The target is cystatin-2-like, from Myliobatiformes.

Target sequence: MDRVLVLVVLLGAAAAAAEEERPPFLLGGLSPVPTDDPEVVNAIRVAEENFNRRSNDVSYTAVYNVTSAQIQVVEGLMYHLNLELRTTVCRKNEPDLRNCPFHQDPQHAKRMTCRFKVWYRPWVGPMEVNESQCTGVLK

Starting nanobody, numbered sequentially along its chain: QVQLQESGGGLVQPGGSLRLSCAASGSLSGIYKVGWYRQPPGKQREWVATIYDDGSTKYADSVKGRFAISRDNAKNTVYLQMNDLKPEDTAVYYCNAIGRVWSSWGQGTQVTVSS

In silico complex, binder last:
């Protein structure tokens, strides 16, 4: 009795899914991509490295939050990332930056909202930052 | 333009197995990667597994050792073998393929793990 009822519910769900089928493909369009996708994780790392390479701050700045990630197919992949970055207690040239605590005191913490475009053509080479724009408190 | 269709979802008891298929309308020989993703009830879509053009694979920690992704180029199909299924694996499963100048999502297939 219980398994028969569950099967009936499942059939109803399958029928609803079949009705409105359209390929979600637009040339140059943006589509969301999960932030735990391995290429998105790598793109976030590349963005973080790019920010620290260009920053004049001696403190390392890490991604605090990934607000969104979208993918755009051009020649290759353009990752559009919306990130919150915050300064950490670590200096940029420390040997292991993966576990750096963020500053707890807002007076010492710089907070930025940044948008990055990270371009990846696997047949060409590594990911590279194509554009970045940050707003927030900078020294 | 390549279209993707998932199949093989259904209702299964905990500890059971299912194999999902992602059939492509054209050749997969020009692709960079094919990924499986899932959207649990009331949650955002999350990554599950990826197979790359060189045949290498990556898995989310939550499925490592239980799920296996594979590709059959002759059939233009990517598979997700799901073993030792748990209630938390309940979701709509989607495949996504990324080529040099295109990306495509499938329609999704429901997997329900319930006793």
């Amino acid at each position: 009795m219980d398994r028969v009822l569950v099967l009936v519910v499942l059939l109803g769900a399958a029928a609803a899914a079949a009705e409105e089928e359209r390929p979600p493909f637009l040339l140059g369009g943006l589509s969301p991509v999960p932030t735990d996708d391995p290429e998105v994780v790598n793109a976030i790392r590349v963005a973080e490295e790019n920010f620290n390479r260009r920053s004049n701050d001696v403190s390392y700045t890490a991604v605090y939050n990934v607000t969104s990630a979208q993918i755009q197919v051009v020649e290759g992949l353009m990752y559009h990332l919306n990130l919150e970055l915050r300064t950490t207690v670590c200096r940029k040239n420390e040997p292991d930056l993966r576990n750096c605590p963020f500053h707890q005191d807002p007076q010492h913490a710089k907070r930025m909202t940044c948008r990055f475009k990270v371009w990846y053509r696997p047949w060409v080479g590594p990911m590279e930052v194509n554009e970045s724009q940050c707003t927030g408190v900078l020294k | 333009q390549v279209q993707l269709q998932e199949s093989g979802g259904g209702l299964v008891q905990p500890g059971g197995s299912l194999r999902l298929s992602c059939a492509a309308s054209g050749s997969l020989s020009g692709i960079y990667k094919v990924g499986w993703y899932r959207q649990p009830p009331g949650k955002q879509r999350e990554w599950v597994a990826t197979i790359y053009d060189d045949g290498s694979t990556k898995y989310a920690d939550s499925v490592k050792g239980r799920f296996a992704i594979s590709r059959d180029n002759a059939k233009n199909t990517v598979y997700l073998q799901m073993n030792d299924l748990k209630p938390e694996d309940t979701a709509v499963y989607y495949c996504n393929a990324i080529g040099r100048v295109w990306s495509s999502w499938g329609q999704g297939t429901q997997v329900t793990v319930s006793s």

All structures and effects on binding described here are a prediction model's estimates, presumably reasonable but not measured.

## Design 1

What does Y32P, in the binder's CDR1 loop, do to the starting design?

Result: It is predicted to diminish binding greatly. Y32 hydrogen-bonds to target E39 and also rests against L77, Y120 and P122. With proline, the binder cannot be placed reliably, probably because the aromatic ring is gone and the backbone is constrained.

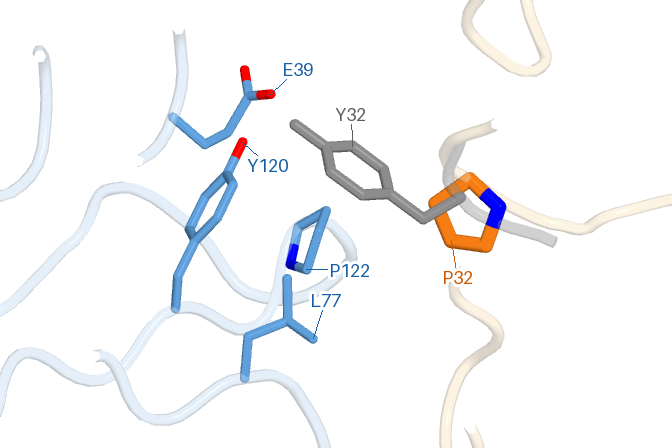
Y32P overlaid on the earlier pose, with the old side chain gray, the new one orange, and target E39, L77, Y120 and P122 blue. In every panel, a dashed line is a polar contact in that particular model; only those that persist from model to model count as bonds in the text.

## Design 2

How does K33H, at the next CDR1 position, fare?

Result: It scores far below the starting design. K33 forms salt bridges with target D37 and E39, whereas the mutant has no dependable pose. Histidine is shorter and mostly uncharged, which likely suits this acidic patch poorly.

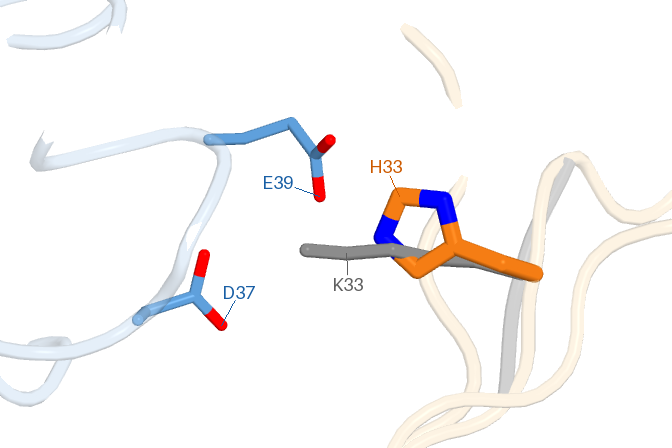
K33H overlaid on the earlier pose, beside target D37 and E39.

## Design 3

What happens with K33V instead?

Result: This is a much poorer predicted binder than the start, again with an uncertain pose. A short, nonpolar valine cannot pair with target D37 and E39, suggesting that lysine's charge and reach matter.

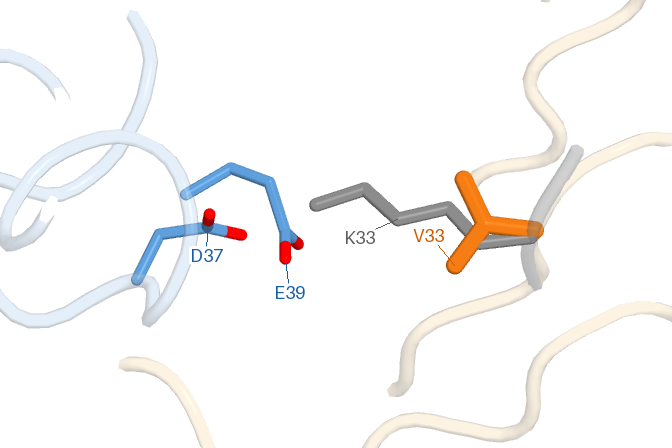
K33V overlaid on the earlier pose, near target D37 and E39.

## Design 4

What is the effect of V101T in CDR3?

Result: The predicted effect is positive, and V101T is carried forward. V101 only grazes target F25, V73 and V74, and T101 grazes just V73. A polar hydroxyl may suit a position so loosely engaged, but the contacts do not explain the gain.

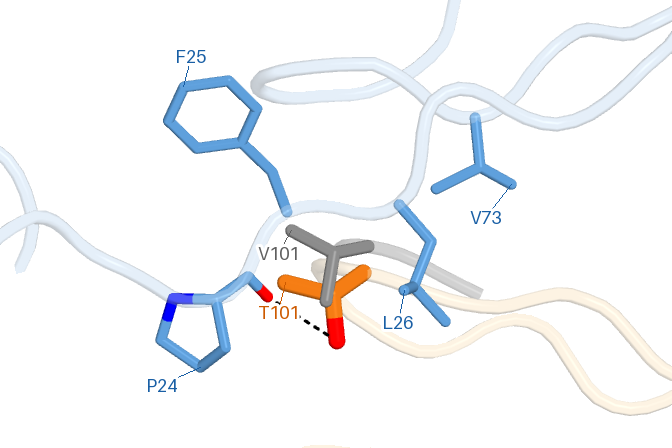
V101T with the old binder overlaid on the new pose, near target P24, F25, L26 and V73.

## Design 5

How does Y32K+K33R, in CDR1, compare with the best design so far?

Result: It comes out far behind in the prediction. Beforehand, Y32 lies against target E39, L77, Y120 and P122, and K33 pairs with target D37 and E39. Afterward, no trustworthy pose emerges. Arginine keeps the positive charge, so losing the ring is a plausible cause, but neither mutation is tested alone.

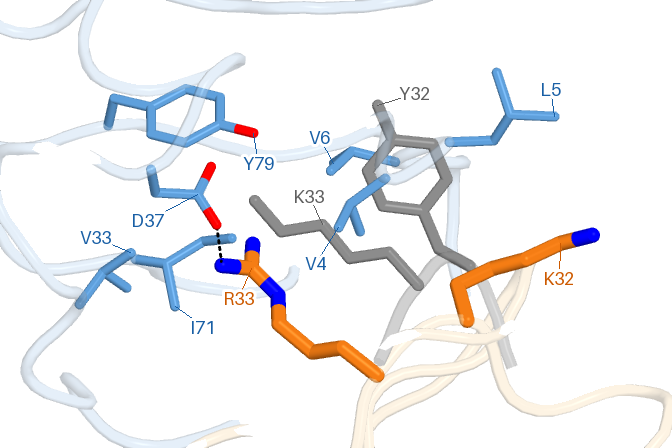
Y32K+K33R with target V4, L5, V6, V33, D37, I71 and Y79.

## Design 6

What follows from I98F in CDR3?

Result: The predicted effect is strongly negative. I98 contacts target L77, and phenylalanine reaches I71 as well. However, the pose shifts: binder Y32 leaves target Y120, K33 loses its salt bridge to target D37, and Y52 loses its hydrogen bond to target E39. The larger ring seems to fit only at a cost elsewhere.

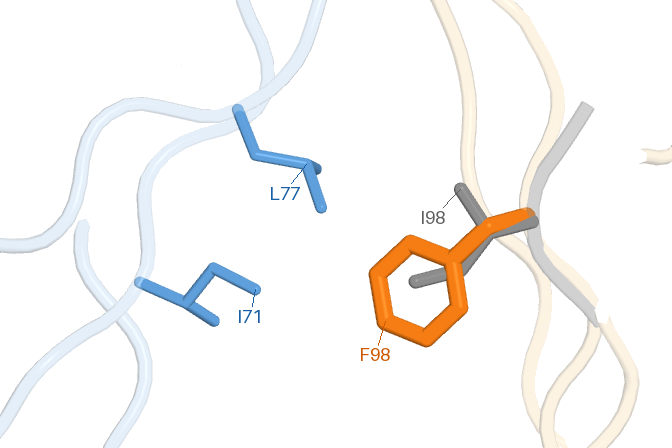
I98F with the old binder overlaid on the new pose, beside target I71 and L77.

## Design 7

Where does Y52V, in CDR2, leave the binder?

Result: It scores below the best design so far. Y52 leans on target E39 and hydrogen-bonds to it, while valine makes no lasting contact with the target. Tyrosine's length and hydroxyl probably help it engage this acidic helix residue.

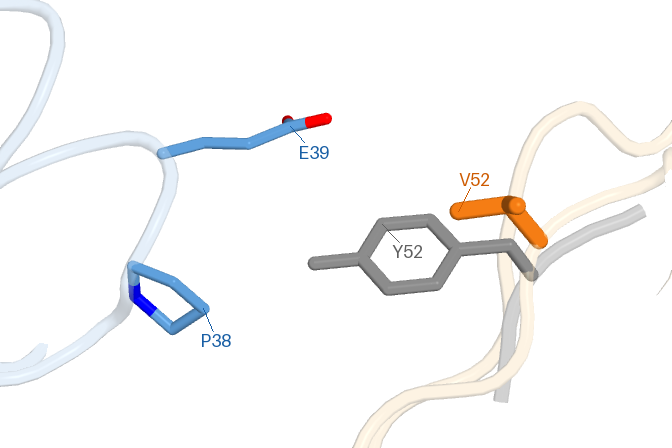
Y52V near target P38 and E39.

## Design 8

What do the mutations D53N+S103M, in CDR2 and CDR3, do together?

Result: They are predicted to boost binding, and both are kept alongside V101T. S103 only brushes target V73, whereas the longer methionine settles against target strand residues S31 and I71. Binder position 53 loses a negative charge but makes no consistent contact in either form. The new packing is an appealing explanation, though neither mutation can be credited separately.

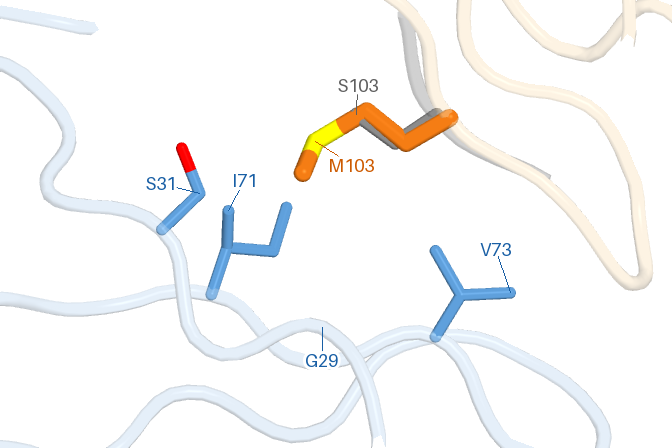
S103M with target G29, S31, I71 and V73.

## Design 9

How does the binder respond to R100M in CDR3?

Result: It scores level with the best design so far, so R100 stays. Arginine and methionine both lie against target W123. This suggests that a long, flexible side chain serves here with or without a charge.

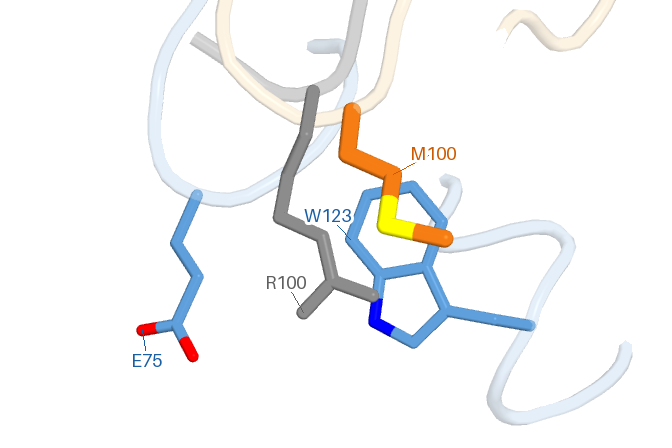
R100M beside target E75 and W123.

## Design 10

What does I98F do now that the binder carries D53N+S103M?

Result: It comes out behind in the prediction, though less severely than before. Phenylalanine again adds target I71 to the contact with L77, this time without displacing the binder. Its bulk may still fit awkwardly, but the contacts alone do not account for the decline.

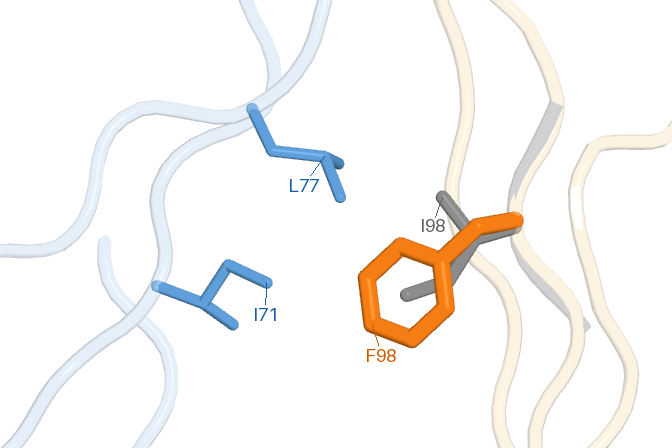
I98F near target I71 and L77, with the old binder overlaid on the new pose.

## Design 11

What comes of G99H in CDR3?

Result: Predicted binding is essentially unchanged, and the mutation is not kept. Like glycine, histidine only skims target V73. The pose moves, parting binder Y32 from target Y120 and binder Y52 from target E39. Why these losses carry no apparent cost is unclear.

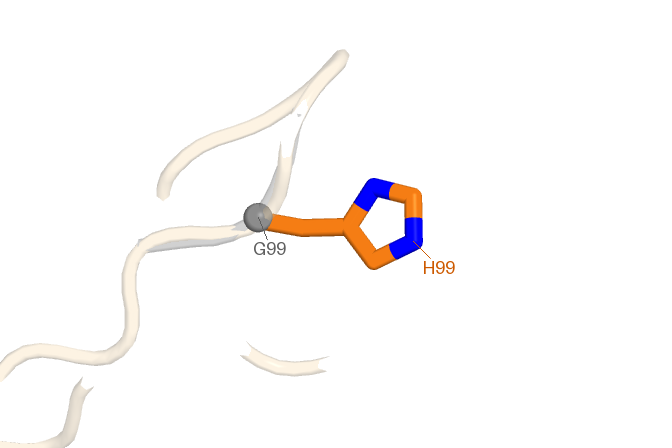
G99H, with no target residue close enough to be drawn.

## Design 12

How does G99L fare at the same position?

Result: It is a poorer predicted binder than the best design so far. Contact with target V73 is marginal before and after, so it offers no explanation. Since histidine is tolerated, the position does not appear to require glycine strictly.

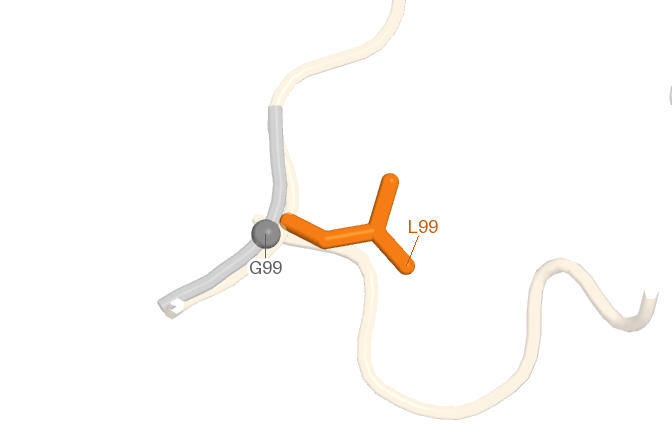
G99L, with no target residue near enough to show.

## Design 13

What is the effect of K58N in CDR2?

Result: It comes out about even in the prediction, and K58 is retained. Lysine rests on target P38, which the shorter asparagine hardly reaches. Binder Y32 also loses target Y120, and binder Y52 loses target E39. These contacts can apparently loosen with little penalty.

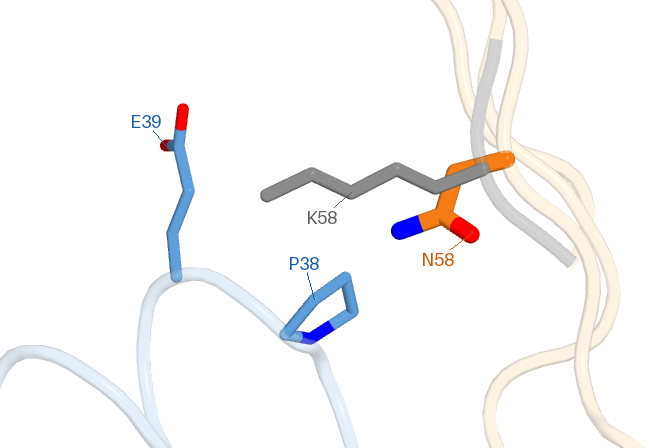
K58N near target P38 and E39.

## Design 14

What happens with R100Y in CDR3?

Result: The mutation is predicted to diminish binding. Tyrosine keeps arginine's contact with target W123 and adds P122, so lost packing is not the explanation. Given that methionine is tolerated, a rigid ring may adapt to this target loop less well than a flexible chain.

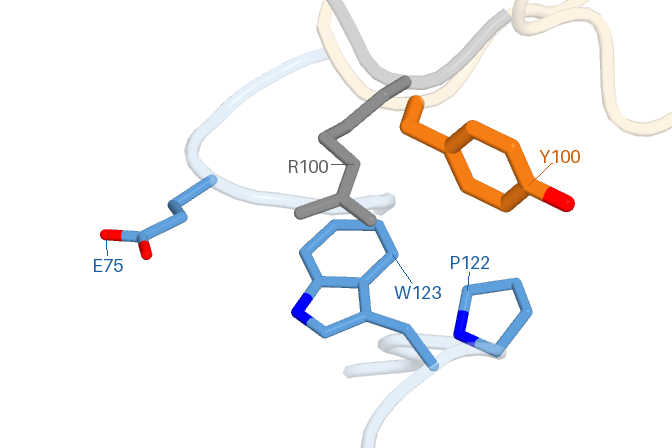
R100Y with target E75, P122 and W123.

## Design 15

How does Y32F, in CDR1, compare with the best design so far?

Result: It is a better predicted binder, and Y32F is carried forward. By this stage, Y32 touches target L77, Y120 and P122 but lacks its original hydrogen bond to E39. Phenylalanine keeps these contacts and also nestles against E39. Shedding a hydroxyl that has no partner on the target may suit this largely hydrophobic patch.

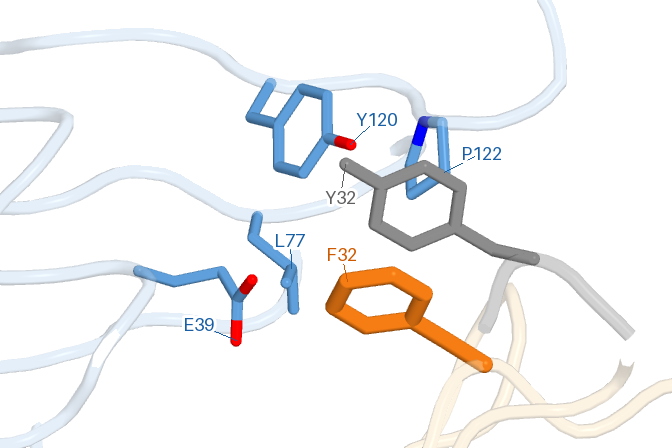
Y32F among target E39, L77, Y120 and P122.

## Design 16

What does R100T+W102L do in CDR3?

Result: The predicted effect is negative. Threonine still meets target W123, but the pose shifts and the backbone hydrogen bond that R100 now makes with target G76 disappears. Binder position 102 only brushes target V73 with either side chain. Smaller residues may let the loop reposition, although the two mutations' effects cannot be separated.

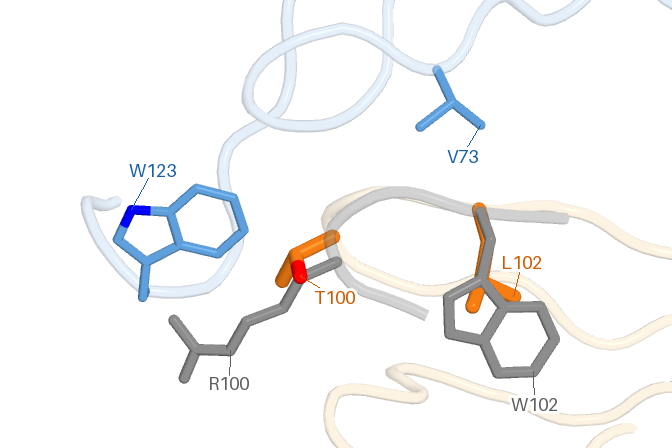
R100T+W102L with the old binder overlaid on the new pose, near target V73 and W123.

## Design 17

Where does F32L, in CDR1, leave the binder?

Result: It scores far below the best design so far. F32 fits against target E39, L77, Y120 and P122, while leucine gives these up and touches W123 instead. Hydrophobicity alone seems insufficient, and the broad, flat ring probably matters.

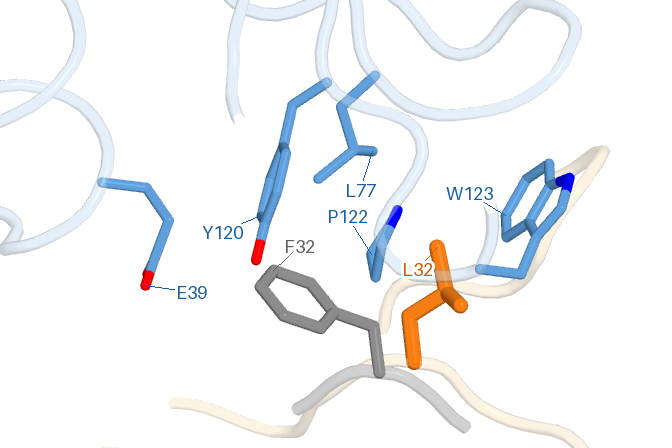
F32L with target E39, L77, Y120, P122 and W123.

## The final design and what the target wants

The best design overall is Design 15, which carries Y32F+D53N+V101T+S103M. It is a far better predicted binder than the start, and its interface is modelled with confidence.

Final sequence: QVQLQESGGGLVQPGGSLRLSCAASGSLSGIFKVGWYRQPPGKQREWVATIYNDGSTKYADSVKGRFAISRDNAKNTVYLQMNDLKPEDTAVYYCNAIGRTWMSWGQGTQVTVSS

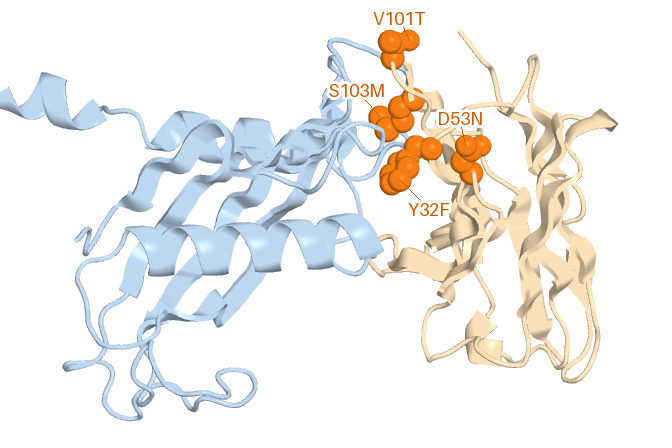
The final complex, with the target pale blue, the binder pale orange and the side chains that differ from the start as orange spheres.

Above all, the predictions favor an aromatic ring at binder position 32, preferably phenylalanine, against target E39, L77, Y120 and P122, and lysine at binder position 33 to pair with target D37 and E39. They also favor tyrosine at 52 to reach target E39, isoleucine at 98 against target L77, and a long, flexible side chain at 100 beside target W123. Threonine is preferred to valine at 101, and methionine at 103, lying on target I71, is favored in combination with asparagine at 53.

The binder's framework contributes contacts that no mutation tests. Its Y37 and R45 rest on target P34, and Y37 hydrogen-bonds to target D37. Its W47 covers target D36 through P38, and its W105 hydrogen-bonds to target S31.

The predictions argue against proline or leucine at binder position 32, histidine or valine at 33, valine at 52, phenylalanine at 98, leucine at 99 and tyrosine at 100. At both 98 and 100, the added ring touches more of the target yet gives a poorer predicted binder.